The target was heat shock factor-binding protein 1 from Osteoglossocephalai.

Target sequence: MAGSKSKAANDLTAVMETAMQTLQSKFQNLSDQIIAKLDEMGTRIDDLENNVADLMTQAGMEDKNKTKQVYLILVFALKLGRVHDQVLS

Starting nanobody, numbered sequentially along the chain: EVQLVESGGGLVQAGGSLRLSCAASGSNLSSSRNRWYRQAPGKQRELVASISSRGITIYVDSVKGRFTISRDNAENTLYLQMNSLKPEDTAVYYCWDYVYGNPPREYWGQGTQVTVSS

Computed backbone of the complex, before any changes:
Amino acid sequence: MAGSKSKAANDLTAVMETAMQTLQSKFQNLSDQIIAKLDEMGTRIDDLENNVADLMTQAGMEDKNKTKQVYLILVFALKLGRVHDQVLS
Amino acid sequence: EVQLVESGGGLVQAGGSLRLSCAASGSNLSSSRNRWYRQAPGKQRELVASISSRGITIYVDSVKGRFTISRDNAENTLYLQMNSLKPEDTAVYYCWDYVYGNPPREYWGQGTQVTVSS
Repeated sequence: MAGSKSKAANDLTAVMETAMQTLQSKFQNLSDQIIAKLDEMGTRIDDLENNVADLMTQAGMEDKNKTKQVYLILVFALKLGRVHDQVLS
Repeated sequence: EVQLVESGGGLVQAGGSLRLSCAASGSNLSSSRNRWYRQAPGKQRELVASISSRGITIYVDSVKGRFTISRDNAENTLYLQMNSLKPEDTAVYYCWDYVYGNPPREYWGQGTQVTVSS
């Protein structure tokens, strides 16, 4: 009787441990995929930043704060709607 | 022309360490986004780690705390320090370089095999 209960308890514990390990593995795989997708989005943002920096250089902006000027232009576009005048200044 | 040459792979016991190198020519890695990918037999190629042009690093959870991506600007070389290696880390590891431009271009190394025995 005691051995039967002990074996059943051990079997249940092993099943629960396997299920927990499987769930943890699946969660880790999902997390890894999400991180990879976020890094792909970072690449797209990097492309945007470089494209805007190139446009700023072509417009004859010679200061070294290209990223700062891009940020200011975007802020003005969101608030005031006069992007064209700010880019040419 | 951009070329990426990986080295440092090999056979190692579980719990061991390896350092992968990726020497670049034809591009300046410090101005790029760089990644290490890996592909195990029968699986899709997956991201391992990434480093931005600004030096910001990202790791997938399966390697976080064990692997370190870094870049040496003087040698124009990308590194992956792999510690506490596990059999599930067994894969071909690929170096990746993303050169910004219009159009932007990505480049791949040929891969280096890492095998972790139990």

All structures and binding outcomes described here are computed predictions, with no experimental measurement behind them.

In the first trial, the nanobody's Tyr59→His variant, altered in CDR2, showed better predicted binding than the starting design. Tyrosine had only grazed the target's Ile35, and histidine did the same, so the contacts did not explain the gain. The variant became the template, the design on which further changes were made.

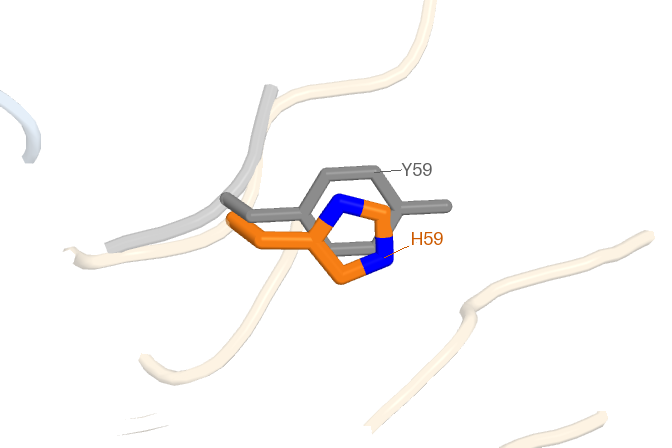
Tyr59→His, with the old side chain in gray and the new one in orange; target residues, blue in the close-ups, are too distant to be drawn here. In every panel, a dashed line is a polar contact in that particular model; only those that persist from model to model count as bonds in the text.

The modeled complex suggested that Tyr98→Trp, in CDR3, loosened binding relative to the template. Tyrosine had rested against the target's Thr43 and Asp47 and formed hydrogen bonds to its Arg44 and Asp47. Tryptophan kept all but the bond to Arg44. That loss, or the bulk of the larger ring, may have been the cost, and the change was discarded.

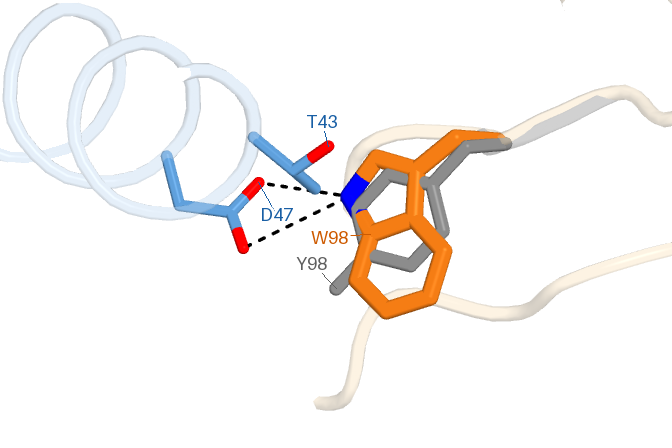
Tyr98→Trp beside the target's Thr43 and Asp47, with the old binder overlaid on the new pose.

The Trp96→Ser/Pro104→Phe variant, with both changes in CDR3, was built from the template and was predicted to be the weaker binder. Serine gave up tryptophan's light touch on the target's Thr43, while phenylalanine lay more fully against the target's Asp47 than proline had. Elsewhere, the binder's Arg35 and Tyr98 lost hydrogen bonds to the target's Asp39 backbone and Arg44, respectively, and its Glu46 came near the like-charged Asp32 of the target. Neither change could be blamed individually, and neither was kept.

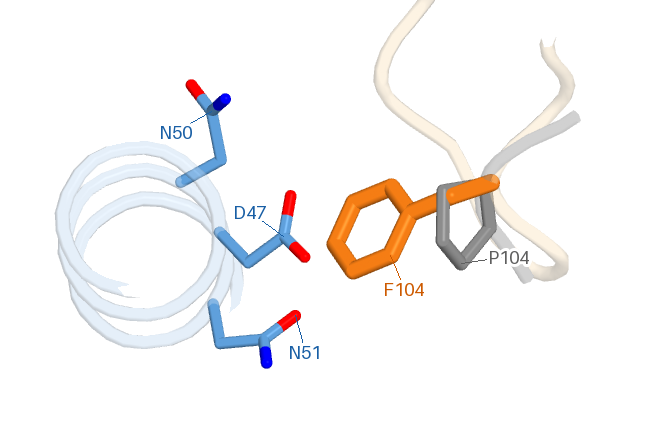
Pro104→Phe near the target's Asp47, Asn50 and Asn51.

When Arg35→Lys/Ser52→Thr/Tyr100→Phe was introduced into the template, predicted binding improved. In CDR1, Lys35 preserved arginine's salt bridge to the target's Asp39 and hydrogen bond to Thr43, though not its bond to the Asp39 backbone. Position 52, in CDR2, made no lasting contact before or after. In CDR3, Phe100 lacked the hydroxyl for tyrosine's hydrogen bond to the target's Asp46, but its ring now lay across Asp47 as well as Asp46 and Asn50.

The binder's Arg33 also gained a hydrogen bond to the backbone of the target's Gly42, and its Leu47 settled against Asp39. Tyr98 lost its bond to the target's Arg44, which was therefore apparently dispensable. The credit could not be divided, and all three changes entered the template.

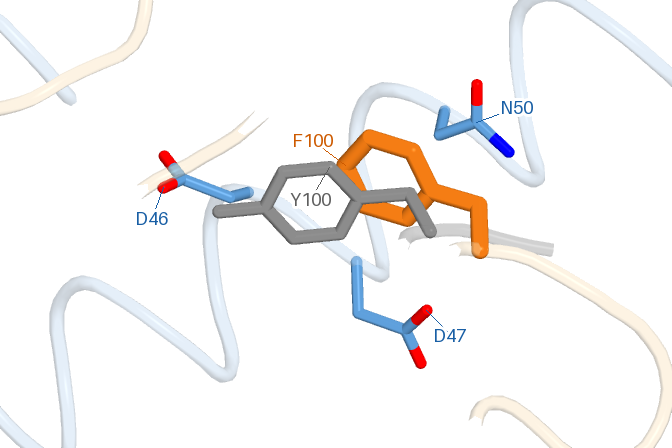
Tyr100→Phe against the target's Asp46, Asp47 and Asn50, with the old binder overlaid on the new pose.

In the next trial, Ser50→Arg within CDR2 strongly disfavored predicted binding. Serine had formed a hydrogen bond to the target's Asp39, whereas the variant could not be placed reliably on the target. Although arginine complements aspartate in charge, the binder's Arg33 and Lys35 already engaged this carboxylate, and there was probably little room for another long side chain. Serine stayed.

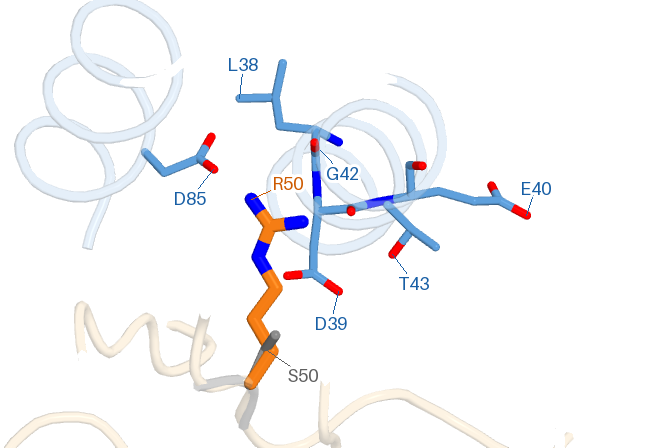
Ser50→Arg near the target's Asp39, Gly42 and Thr43, overlaid on the template's pose.

The Arg54→Lys/Ile56→His/Phe100→His variant showed essentially unchanged predicted binding. In CDR2, position 54 remained without a stable partner and position 56 still only brushed the target's Gln86. His100 lay against the target's Asp46 and Asn50 and formed hydrogen bonds to Asp47 and Asn50, so a polar ring seemed acceptable here. The binder's Arg33 added a salt bridge to the target's Asp85, and its Ile58 met Leu88. The new contacts brought no net advantage, and the template was retained.

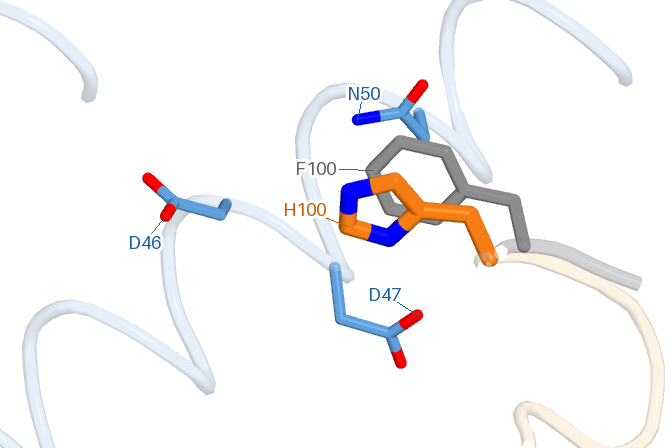
Phe100→His beside the target's Asp46, Asp47 and Asn50.

Modeling suggested that Arg33→Thr/Ser50→Gln/Ile58→Ala greatly loosened binding, leaving no dependable arrangement of the complex. In the template, Arg33 of CDR1 formed salt bridges to the target's Asp39 and Asp46, bonded to the Gly42 backbone and lay along Gly42 and Thr43. Short, neutral threonine could hardly reproduce this. However, glutamine also lengthened the side chain that bonded to Asp39, and alanine trimmed one that skimmed the target's Ile35 and Asp39, so the cause was not isolated. The set was rejected.

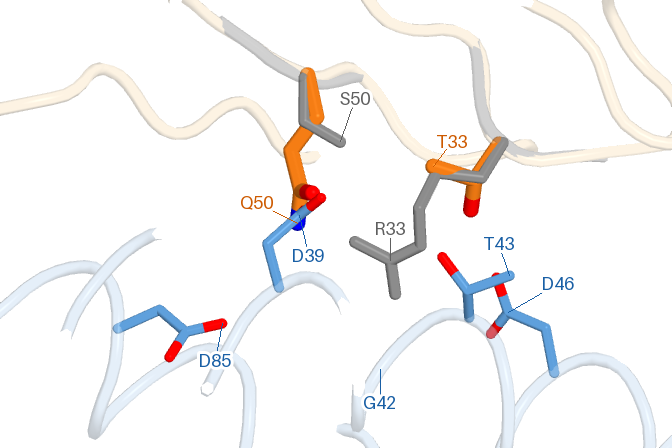
Arg33→Thr and Ser50→Gln near the target's Asp39, Gly42, Thr43 and Asp46, overlaid on the template's pose.

Built from the same template, Lys35→Leu/Ile56→Val/Pro104→Leu was predicted to be by far the weaker binder. Its position on the target was uncertain. Leucine could supply neither lysine's salt bridge to the target's Asp39 nor its hydrogen bond to Thr43. Since Ile56 and Pro104 had only grazed the target, at Gln86 and Asp47, position 35 was the likeliest cause, though not a proven one. Nothing was carried forward.

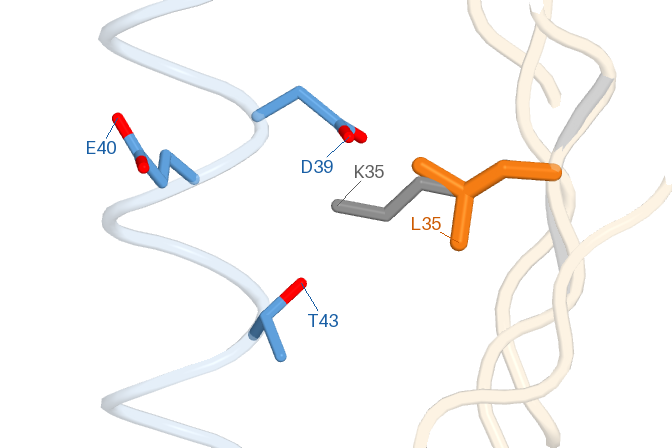
Lys35→Leu near the target's Asp39, Glu40 and Thr43, overlaid on the template's pose.

When Thr52→Tyr/Arg54→Ile/Tyr98→Trp was introduced, predicted binding was severely weakened and no credible complex emerged. Thr52 and Arg54 had held no persistent contacts, while Tyr98 had rested on the target's Thr43 and Asp47. Tryptophan had already been unfavorable alone, and added bulk at 52 or lost charge at 54 may have compounded the effect. The template stood.

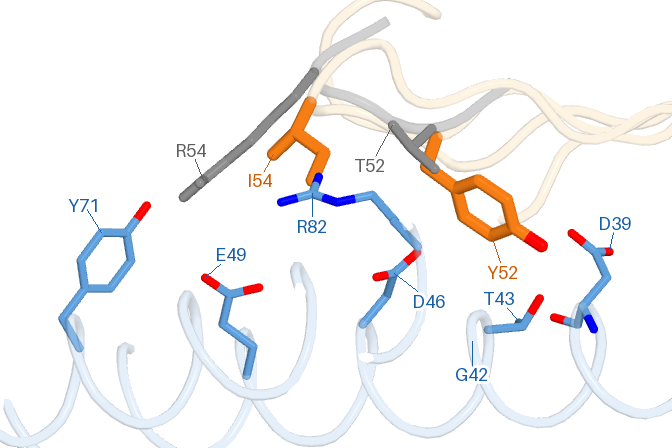
Arg54→Ile and Thr52→Tyr, overlaid on the template's pose, with target residues including Asp39, Asp46, Glu49 and Tyr71.

Tested alone, Arg33→Ser in CDR1 heavily disfavored computed binding. With no well-defined binding mode remaining, this trial isolated the importance of position 33. Serine presumably lacked both the reach and the charge to span the target's Asp39 and Asp46, which lie about two helical turns apart. Arginine was kept.

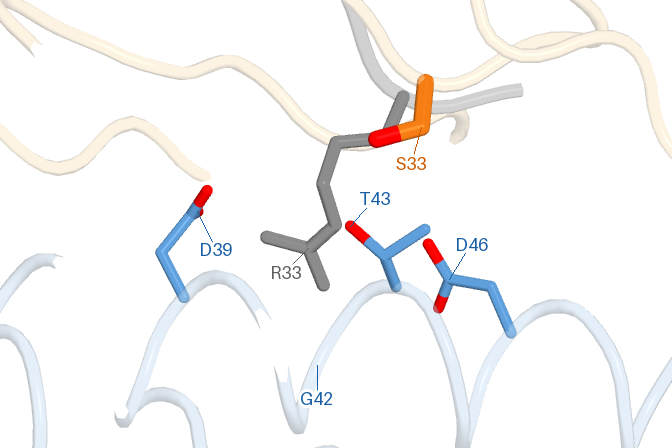
Arg33→Ser facing the target's Asp39, Gly42, Thr43 and Asp46, overlaid on the template's pose.

The Phe100→Met variant showed far poorer predicted binding. Phenylalanine had covered the target's Asp46, Asp47 and Asn50, but with methionine the complex could not be modeled with confidence. Tyrosine, phenylalanine and histidine had each been accommodated here, suggesting that a flat, rigid ring mattered more than hydrophobicity alone. The change was dropped.

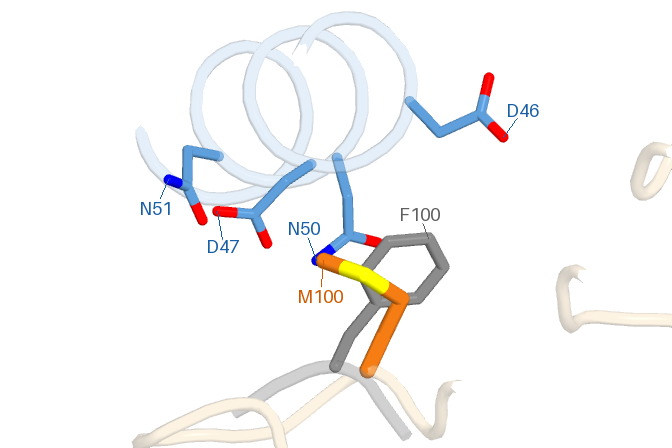
Phe100→Met near the target's Asp46, Asp47, Asn50 and Asn51, overlaid on the template's pose.

The calculations suggested that Arg33→Leu greatly loosened binding relative to the template. Again no trustworthy complex was obtained. Leucine might have replaced some of arginine's packing along the target's Gly42 and Thr43, but it offered nothing to the flanking aspartates. As with serine, the loss of a long, charged side chain was the probable cause, and Arg33 remained.

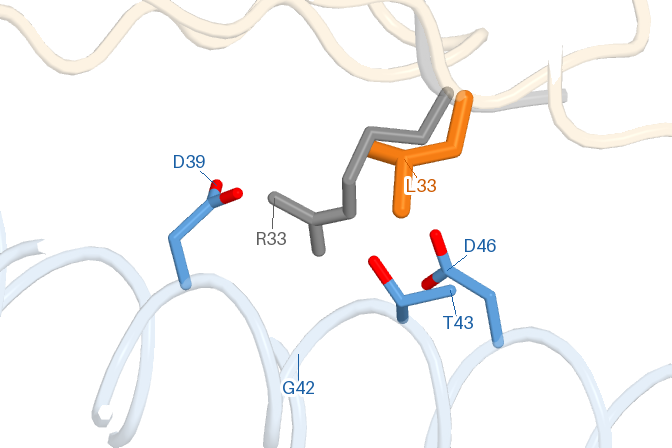
Arg33→Leu facing the target's Asp39, Gly42, Thr43 and Asp46, overlaid on the template's pose.

The Ser53→Arg/Arg54→Tyr/Phe100→His variant, built from the template, was predicted to be much the weaker binder. It found no reliable position and was set aside. Histidine had earlier been tolerated against the target's Asp46, Asp47 and Asn50, albeit with different accompanying changes, so suspicion fell on the CDR2 pair. Neither Ser53 nor Arg54 had made a lasting contact, and the contacts therefore offered no explanation.

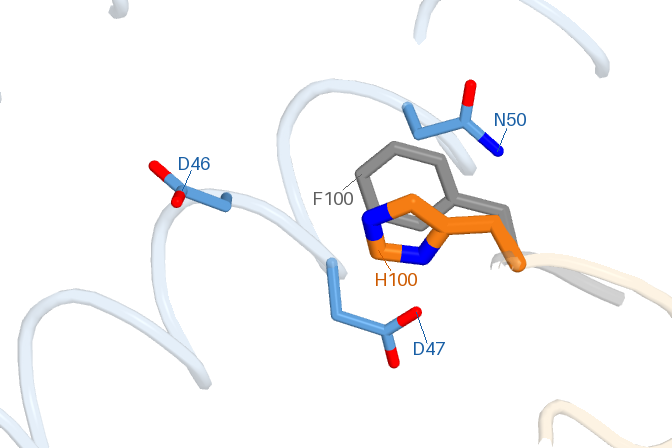
Phe100→His near the target's Asp46, Asp47 and Asn50, overlaid on the template's pose.

When Thr52→Leu/Ile56→Leu/Tyr98→Trp was introduced, predicted binding fell sharply and the placement of the binder became uncertain. Thr52 had lacked a steady partner, and Ile56 had only brushed the target's Gln86. Tryptophan again replaced the tyrosine lying on the target's Thr43 and Asp47, but its milder effect in the earlier template suggested that the leucines also contributed. None of the changes was adopted.

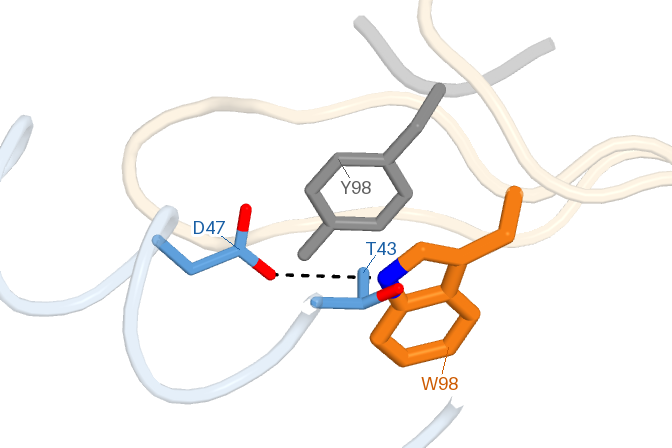
Tyr98→Trp beside the target's Thr43 and Asp47.

Tyr98→Arg/Pro104→His within CDR3 favored predicted binding. Arg98 exchanged tyrosine's packing on the target's Thr43 and Asp47 for a salt bridge to Asp47. Where proline had scarcely reached Asp47, His104 lay against the target's Asp47 and Asn50 and formed a hydrogen bond to Asn51. The binder shifted, and its Trp96 came to rest on the target's Thr43. Pairing another aspartate with a positive charge and extending polar contact along the helix were both plausible benefits, although they were not tested separately. This variant became the template.

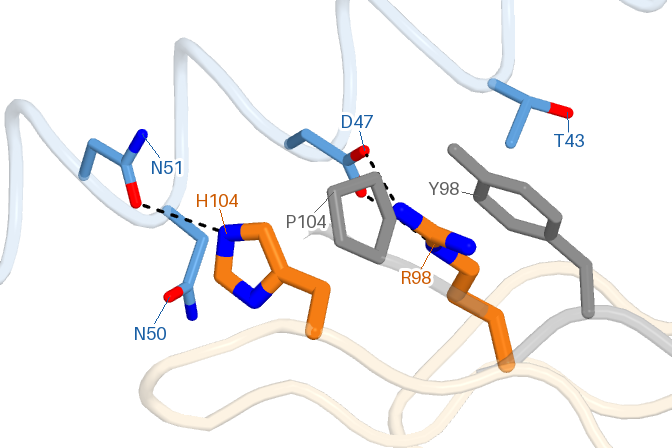
Tyr98→Arg and Pro104→His with the target's Thr43, Asp47, Asn50 and Asn51.

The Arg33→Tyr/Lys35→Tyr/Arg54→Trp variant showed far poorer predicted binding than the new template. No convincing complex formed in the model. Arg54 had no regular partner, but the tyrosines removed the CDR1 charges that paired with the target's Asp39 and Asp46. Lost salt bridges and crowding by the rings could both have contributed, and the set was rejected.

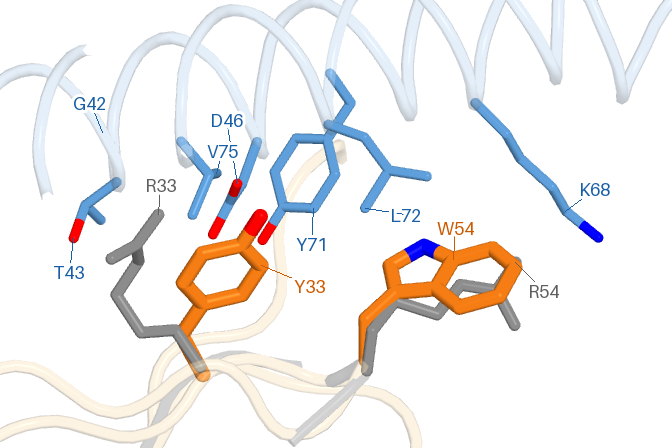
Arg33→Tyr and Arg54→Trp, overlaid on the template's pose, with target residues including Gly42, Thr43, Asp46 and Tyr71.

The modeling suggested that Lys35→His greatly loosened binding, with no dependable placement on the target. Lysine had lain against the target's Asp39, formed a salt bridge with it and donated a hydrogen bond to Thr43. Histidine is shorter and mostly uncharged at neutral pH. Only arginine and lysine had supported a complex here, implying a need for both length and positive charge, and Lys35 was retained.

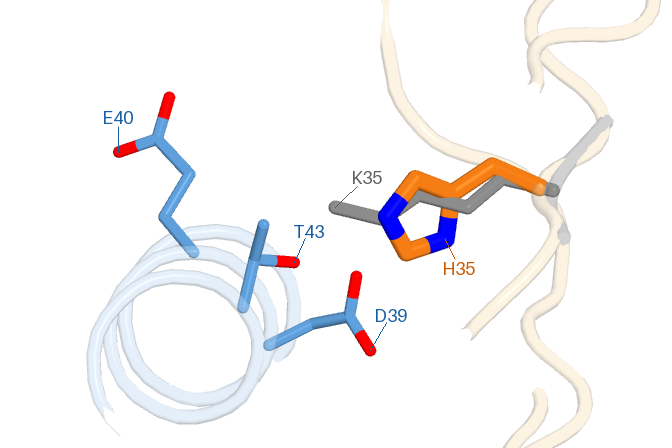
Lys35→His near the target's Asp39, Glu40 and Thr43, overlaid on the template's pose.

The best design overall thus carried Arg35→Lys/Ser52→Thr/Tyr59→His/Tyr98→Arg/Tyr100→Phe/Pro104→His. It was predicted to bind far better than the starting nanobody, although its modeled interface was only moderately certain.

Final sequence: EVQLVESGGGLVQAGGSLRLSCAASGSNLSSSRNKWYRQAPGKQRELVASITSRGITIHVDSVKGRFTISRDNAENTLYLQMNSLKPEDTAVYYCWDRVFGNPHREYWGQGTQVTVSS

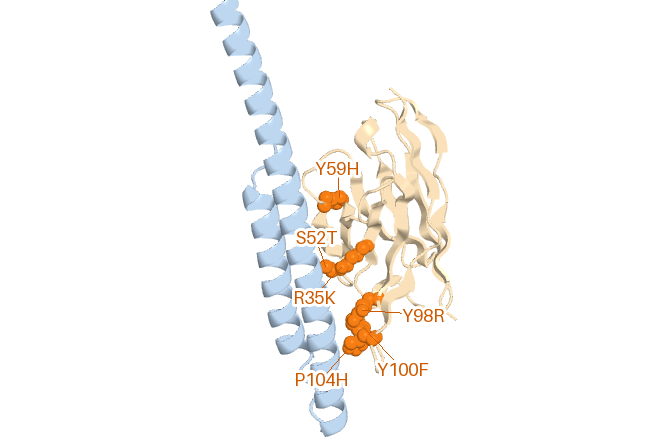
The whole final complex, with the target in pale blue, the binder in pale orange and the side chains that differ from the start as orange spheres.

The predictions favored a binder that met the target's acidic helical face with long, positively charged side chains in particular places: Arg33 spanning Asp39 and Asp46, Lys35 (or arginine) engaging Asp39 and Thr43, and Arg98, introduced together with His104, pairing with Asp47. They also favored a small polar residue at binder position 50 beside the target's Asp39, and an aromatic ring at 100 over Asp46 and Asn50. In the final model, the binder's Trp96 covered Thr43 and its His104 reached Asn50 and Asn51. Framework residues Leu47, Val60, Asp61 and Ser62, never varied, held the target's stretch from Gln28 to Asp39.

The predictions disfavored neutral replacements at binder positions 33 and 35, a long side chain at 50, tryptophan at 98 and methionine at 100. Larger or more hydrophobic residues at 52 to 54 also appeared risky despite the absence of direct contacts, though they were tried only alongside other changes.